Client: The target is a nucleotide-binding protein of the UspA family: MTVLVAVADDEVSAGVVDVASKLGSCLDEELYVVHLTENEYANADERQVRDDLREQFEGKDVAFEVAIEHINRSGLRTSAAVGRQLADLADDVSINHVVIGHRSKSWLGKFTEGHTALVVADGVEVPVTVVPEDLDRSVL

The starting minibinder is: DSEAERLKARGIVLVIKLSDNRWKFVFPTRDPGVYIEFFVPFKRKVTRKEAREEAMKLKKALFGNN

In silico complex, binder last:
Amino acid sequence: MTVLVAVADDEVSAGVVDVASKLGSCLDEELYVVHLTENEYANADERQVRDDLREQFEGKDVAFEVAIEHINRSGLRTSAAVGRQLADLADDVSINHVVIGHRSKSWLGKFTEGHTALVVADGVEVPVTVVPEDLDRSVL
Amino acid sequence: DSEAERLKARGIVLVIKLSDNRWKFVFPTRDPGVYIEFFVPFKRKVTRKEAREEAMKLKKALFGNN
């Protein structure tokens, strides 16, 4: 069983990292950290983004894997496409919990608007945790 | 917003029924107006008491006793 962690940027808020790491540790499960992006990275840039994300989870007492997935819009608005894509991923993998960040000020806010969280929550049979990404320090 | 802040000051978790088997838990943080939300599906219909017991287990697991 795995905790799915959805991130829209190559930088993840301390709050999201903290909550996800504690859930993984508490459930004795690894994290599957997925960066969903519209960017077309060159191979070297993609490797750097992956390494940067890994660095943000290093030192936590939890096993993790990092993946980058491109957003398949297919005529949908970005939030709806992201929500569907996350729900599909949760169905295909033994996901026990989904963690997503919430921010209202950017395209990341589109990613984590109530639309996206609601689509994921309706599409899966596992808990969905929404963490405020505005918080720069540990809230736990 | 003042009700949420009073609940935060008291360390209270909000337990909100969304449907027969789906509940939302709202965990206040030290920052005003900032909450961690859990959308939890249950495999059967549960009472508010049972949902609150689950919410308290999650609170303990995430925040510890400290």

Consultant: All structures and outcomes here are model predictions, and none has been checked by experiment.

Client: What does R22L, in the binder's second strand, do?

Consultant: It is predicted to destabilize the complex. Arginine hydrogen-bonds to the backbone of target A121 and V124 and forms a salt bridge with E125. Leucine's side chain can do neither, which may explain the loss, though its own placement is uncertain.

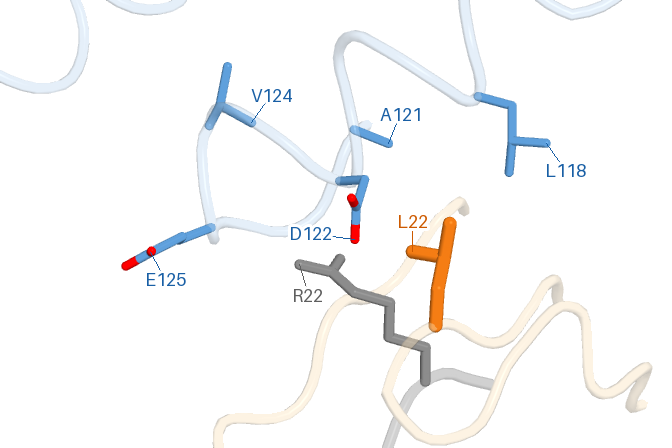
R22L near target A121, V124 and E125, with the old side chain gray, the new one orange and target residues blue. Here and below, any dashes link polar atoms that lie close in one sampled model; a bond that most other predictions lack is treated as absent in the text.

Client: And R22S?

Consultant: This too is expected to be a weaker binder. No reliable pose emerges, but serine is probably too short to replace arginine's hydrogen bonds, and it lacks the charge. The starting design remains the template, on which the next round builds.

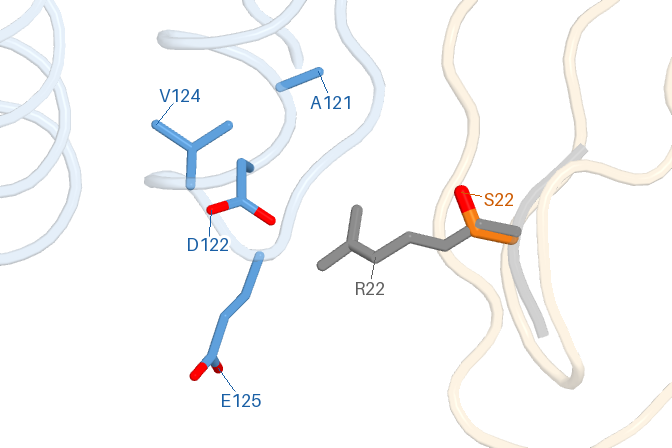
R22S beside target A121, V124 and E125.

Client: What about E37I, in the third strand?

Consultant: It is predicted to stabilize the complex greatly, and becomes the template. The backbone hydrogen bond to target V130 persists, and isoleucine adds contact with E113. Binder K24 now forms a salt bridge with target E113, while binder L14 and V26 meet target F111; binder L62 loses target K22. Removing a negative charge near E113 plausibly relieves repulsion and lets nonpolar surfaces come together.

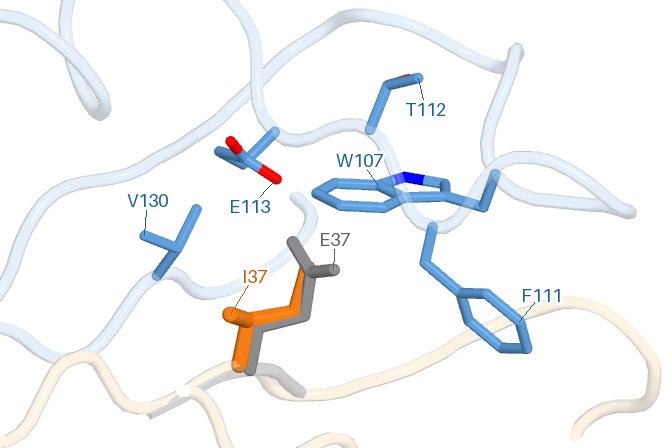
E37I with target F111, E113 and V130.

Client: How does loop mutation R30K fare together with third-strand F38T?

Consultant: A stronger binder is expected, so both enter the template. Binder position 30 trades a hydrogen bond to target S138's backbone for contact with L140. Threonine replaces phenylalanine's packing against target H97 and T129 with a hydrogen bond to T129. Binder V40 gains target P127, while binder L14 loses target F111. A hydroxyl may suit that polar patch, but neither mutation can be credited alone.

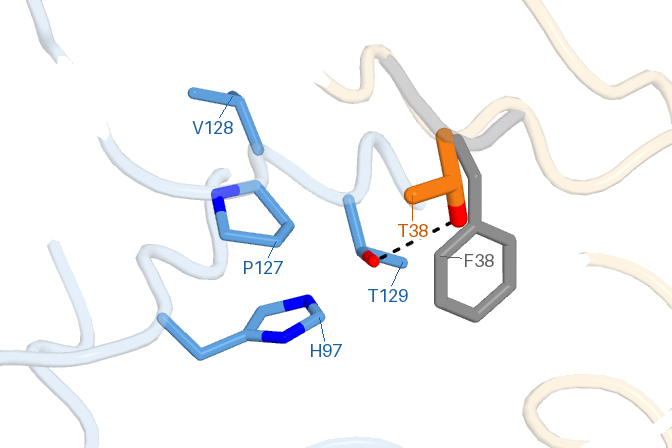
F38T next to target H97, P127 and T129.

Client: What happens with I36Y, on the same strand?

Consultant: The mutation is predicted to destabilize the complex. Isoleucine only grazes the target, whereas tyrosine presses against its V19, V131 and P132. The binder shifts, and its T29, Y35 and F63 lose target V139, F111 and L140, respectively. The ring seems too bulky here.

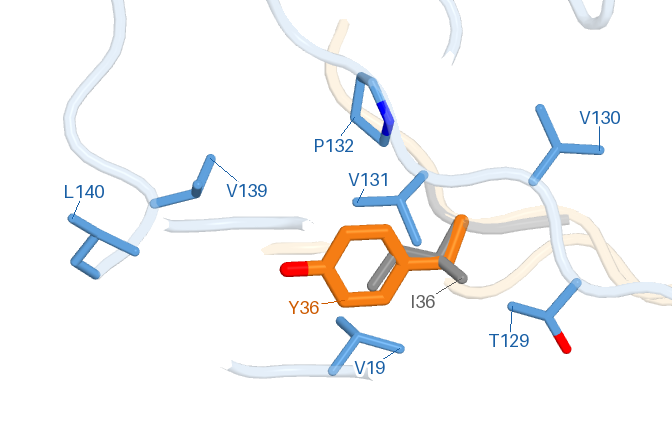
I36Y among target V19, V131 and P132.

Client: And L62Y, in the second helix?

Consultant: Predicted stability is about the same, so the template keeps leucine. Both residues touch target L23; tyrosine adds packing with target V19 and T129 and hydrogen bonds with K22 and T129. Losses elsewhere, including binder K24's salt bridge, may offset those gains.

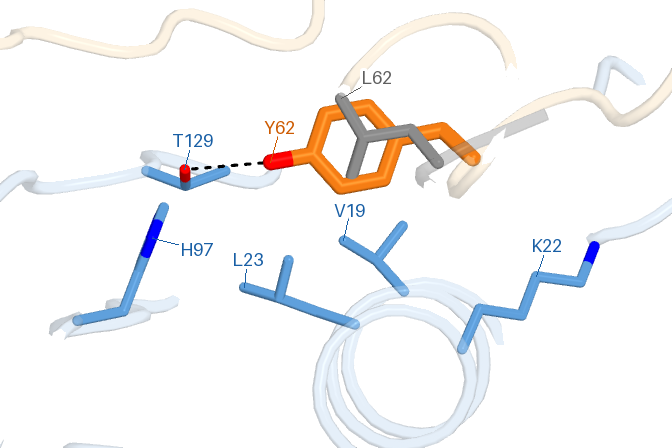
L62Y with target V19, K22, L23 and T129.

Client: What does F39H do in the third strand?

Consultant: Expected binding hardly changes, and phenylalanine stays. Histidine gives up packing against target L118 and V130 but hydrogen-bonds to E113, perhaps an even trade. The backbone bond to target V128 survives.

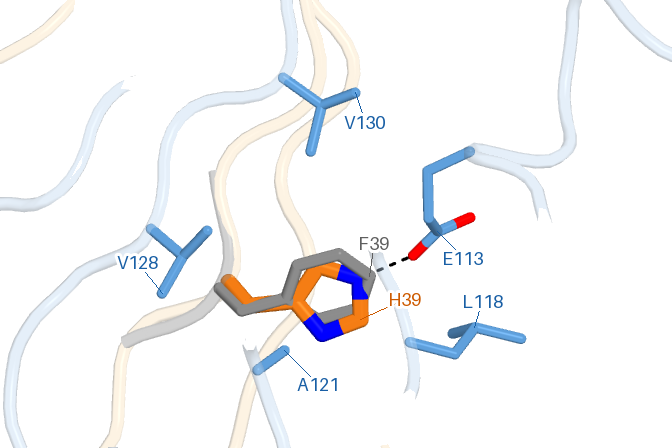
F39H among target E113, L118, A121 and V130.

Client: How about K24R, in the second strand?

Consultant: The complex is predicted to be about equally stable, leaving the template unchanged. Lysine's salt bridge to target E113 disappears, and arginine only brushes F111. That bridge therefore appears dispensable.

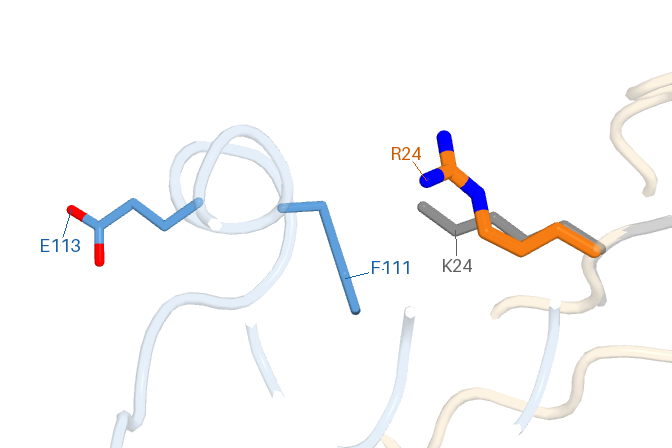
K24R near target F111 and E113.

Client: And P41I, in the third strand?

Consultant: That round is expected to give a weaker binder. Proline rests against target E125, V126 and P127, while isoleucine retains only E125. The compact ring probably fits this target loop better.

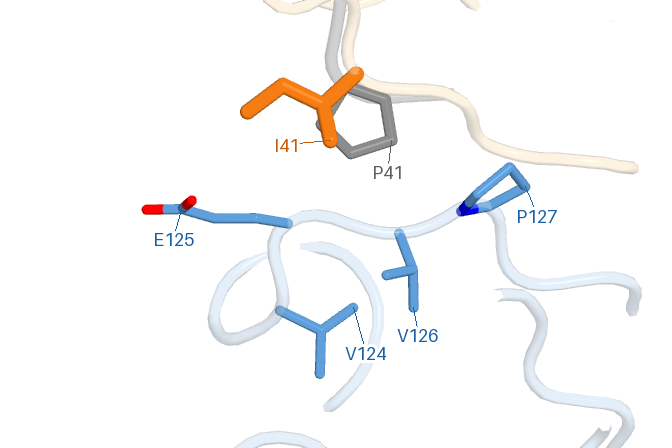
P41I beside target E125, V126 and P127.

Client: What comes of Y35F, earlier in that strand?

Consultant: Little change in stability is predicted, so tyrosine stays. Its contact with target F111 gives way to a glancing one with P132, suggesting that neither the hydroxyl nor that packing is essential.

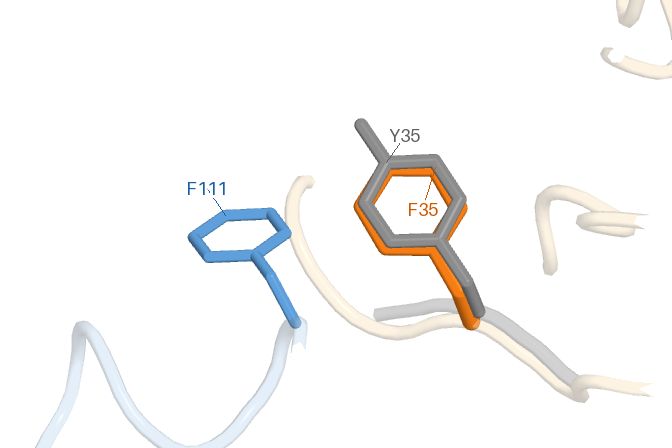
Y35F with target F111.

Client: What about K8L, in the first helix?

Consultant: It is predicted to stabilize the complex and joins the template. Lysine has no persistent target contact, and leucine merely skims F111. A nonpolar neighbor may suit that ring, but the contacts do not really explain the gain.

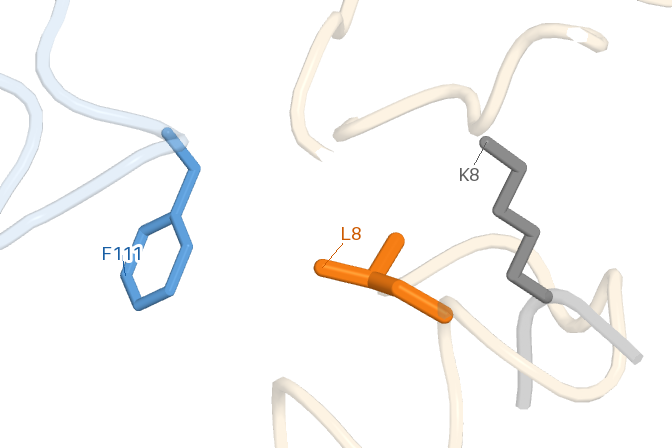
K8L near target F111.

Client: How does L62I fare in the second helix?

Consultant: It is expected to bind comparably and is not kept. Isoleucine preserves leucine's contact with target L23 and adds V19, so this site seems to tolerate different hydrophobic shapes.

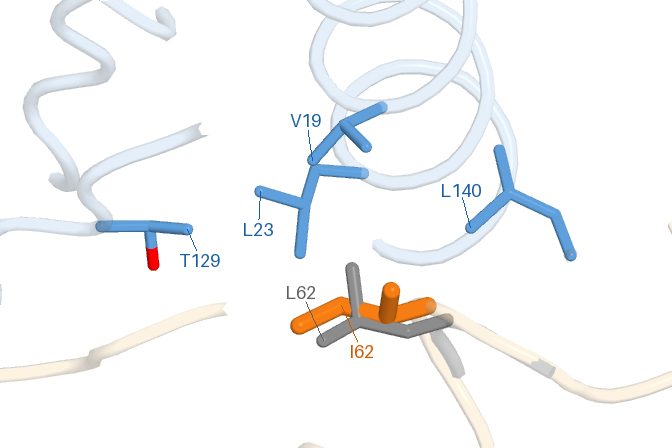
L62I beside target V19 and L23.

Client: What if L8Q and F39H come together?

Consultant: The pair is predicted to destabilize the complex. Glutamine loses leucine's light touch on target F111, and histidine again exchanges target L118 and V130 for a hydrogen bond to E113. F39H was neutral on the earlier template, which points toward L8Q, although this round does not separate them.

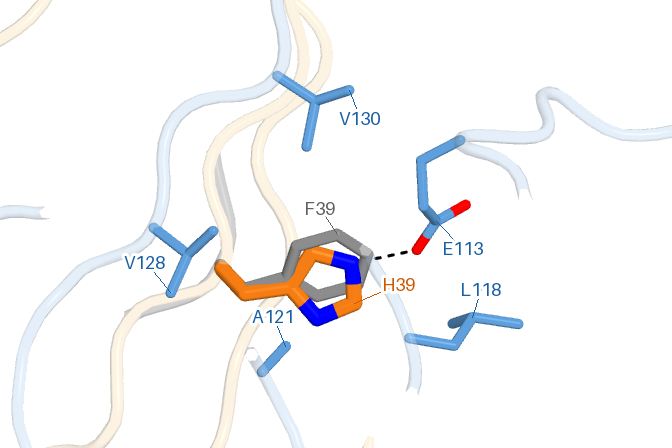
F39H with target E113, L118, V128 and V130.

Client: And F39W alone?

Consultant: Neither a stronger nor a weaker binder is expected, and the template stands. Tryptophan keeps target L118, A121 and V130 and the backbone bond to V128, while swapping E113 for A117. There is apparently room for a larger ring, without any clear benefit.

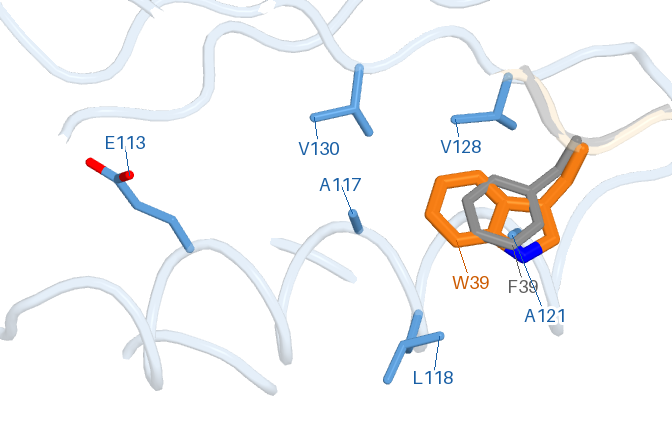
F39W among target A117, L118, A121 and V130.

Client: What does K30T do in the loop?

Consultant: Predicted stability holds level, so lysine remains. In this template it lies against target V139, as does threonine, suggesting that the contact needs no charge.

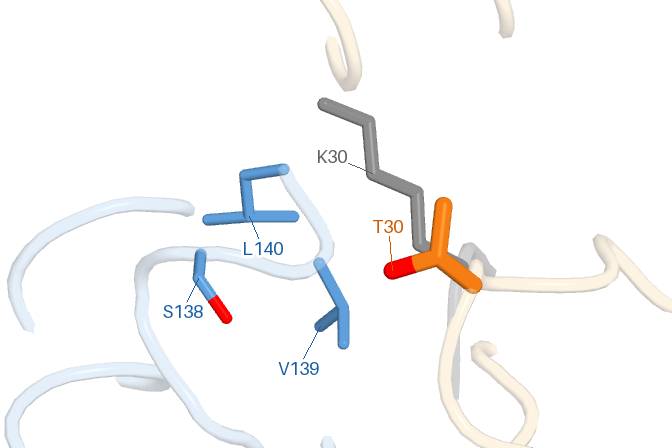
K30T beside target S138, V139 and L140.

Client: How about second-strand R22W with second-helix L58M?

Consultant: Together they are expected to make a weaker binder. Tryptophan lies against target L118, A121 and D122 but forfeits arginine's hydrogen bonds and salt bridge. Methionine contacts target H97 more fully than leucine does. The earlier replacements of binder R22 make its loss the likelier cause, though L58M is not assessed alone.

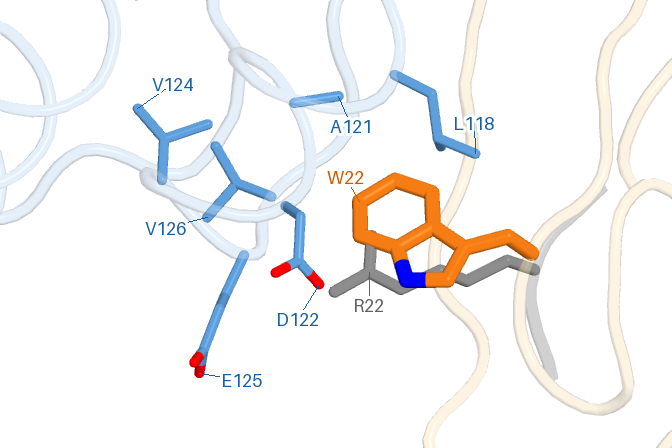
R22W with target L118, A121, D122 and E125.

Client: And D31I in the loop, with Y35L in the third strand?

Consultant: They are predicted to leave stability much as it is, and neither is kept. Isoleucine retains aspartate's contact with target V139 and adds R137, while leucine only grazes target F111, where tyrosine packs. The effects may cancel, or both may be small.

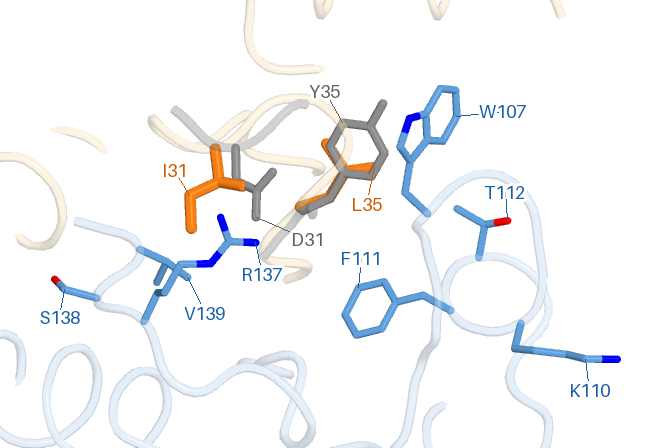
Y35L and D31I near target F111, R137 and V139.

Client: Which design is best overall?

Consultant: The template carrying K8L, R30K, E37I and F38T, which is expected to be a much stronger binder than the start and has a confidently predicted interface: DSEAERLLARGIVLVIKLSDNRWKFVFPTKDPGVYIITFVPFKRKVTRKEAREEAMKLKKALFGNN

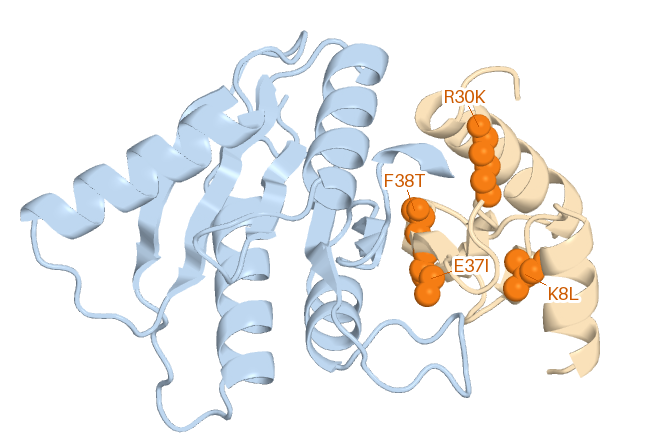
The final complex, with the target pale blue, the binder pale orange and side chains that differ from the start as orange spheres.

Client: So what does this target want from a binder?

Consultant: The predictions favor a strand whose backbone, at binder positions 37 and 39, pairs with target V130 and V128. Along that binder strand, they favor nonpolar isoleucine over glutamate at 37, near target E113, and proline at 41, against the target loop from E125 to P127. Binder position 39 accepts phenylalanine, histidine or tryptophan, and threonine at 38 is favored in combination with lysine at 30.

Elsewhere on the binder, they favor arginine at 22, to reach target E125 and the nearby backbone, and leucine at 8, near target F111. Binder position 62 tolerates several largely hydrophobic side chains against target L23. They argue against replacing binder R22, putting isoleucine at 41 or placing a bulky ring at 36, where new contacts come at the cost of existing ones.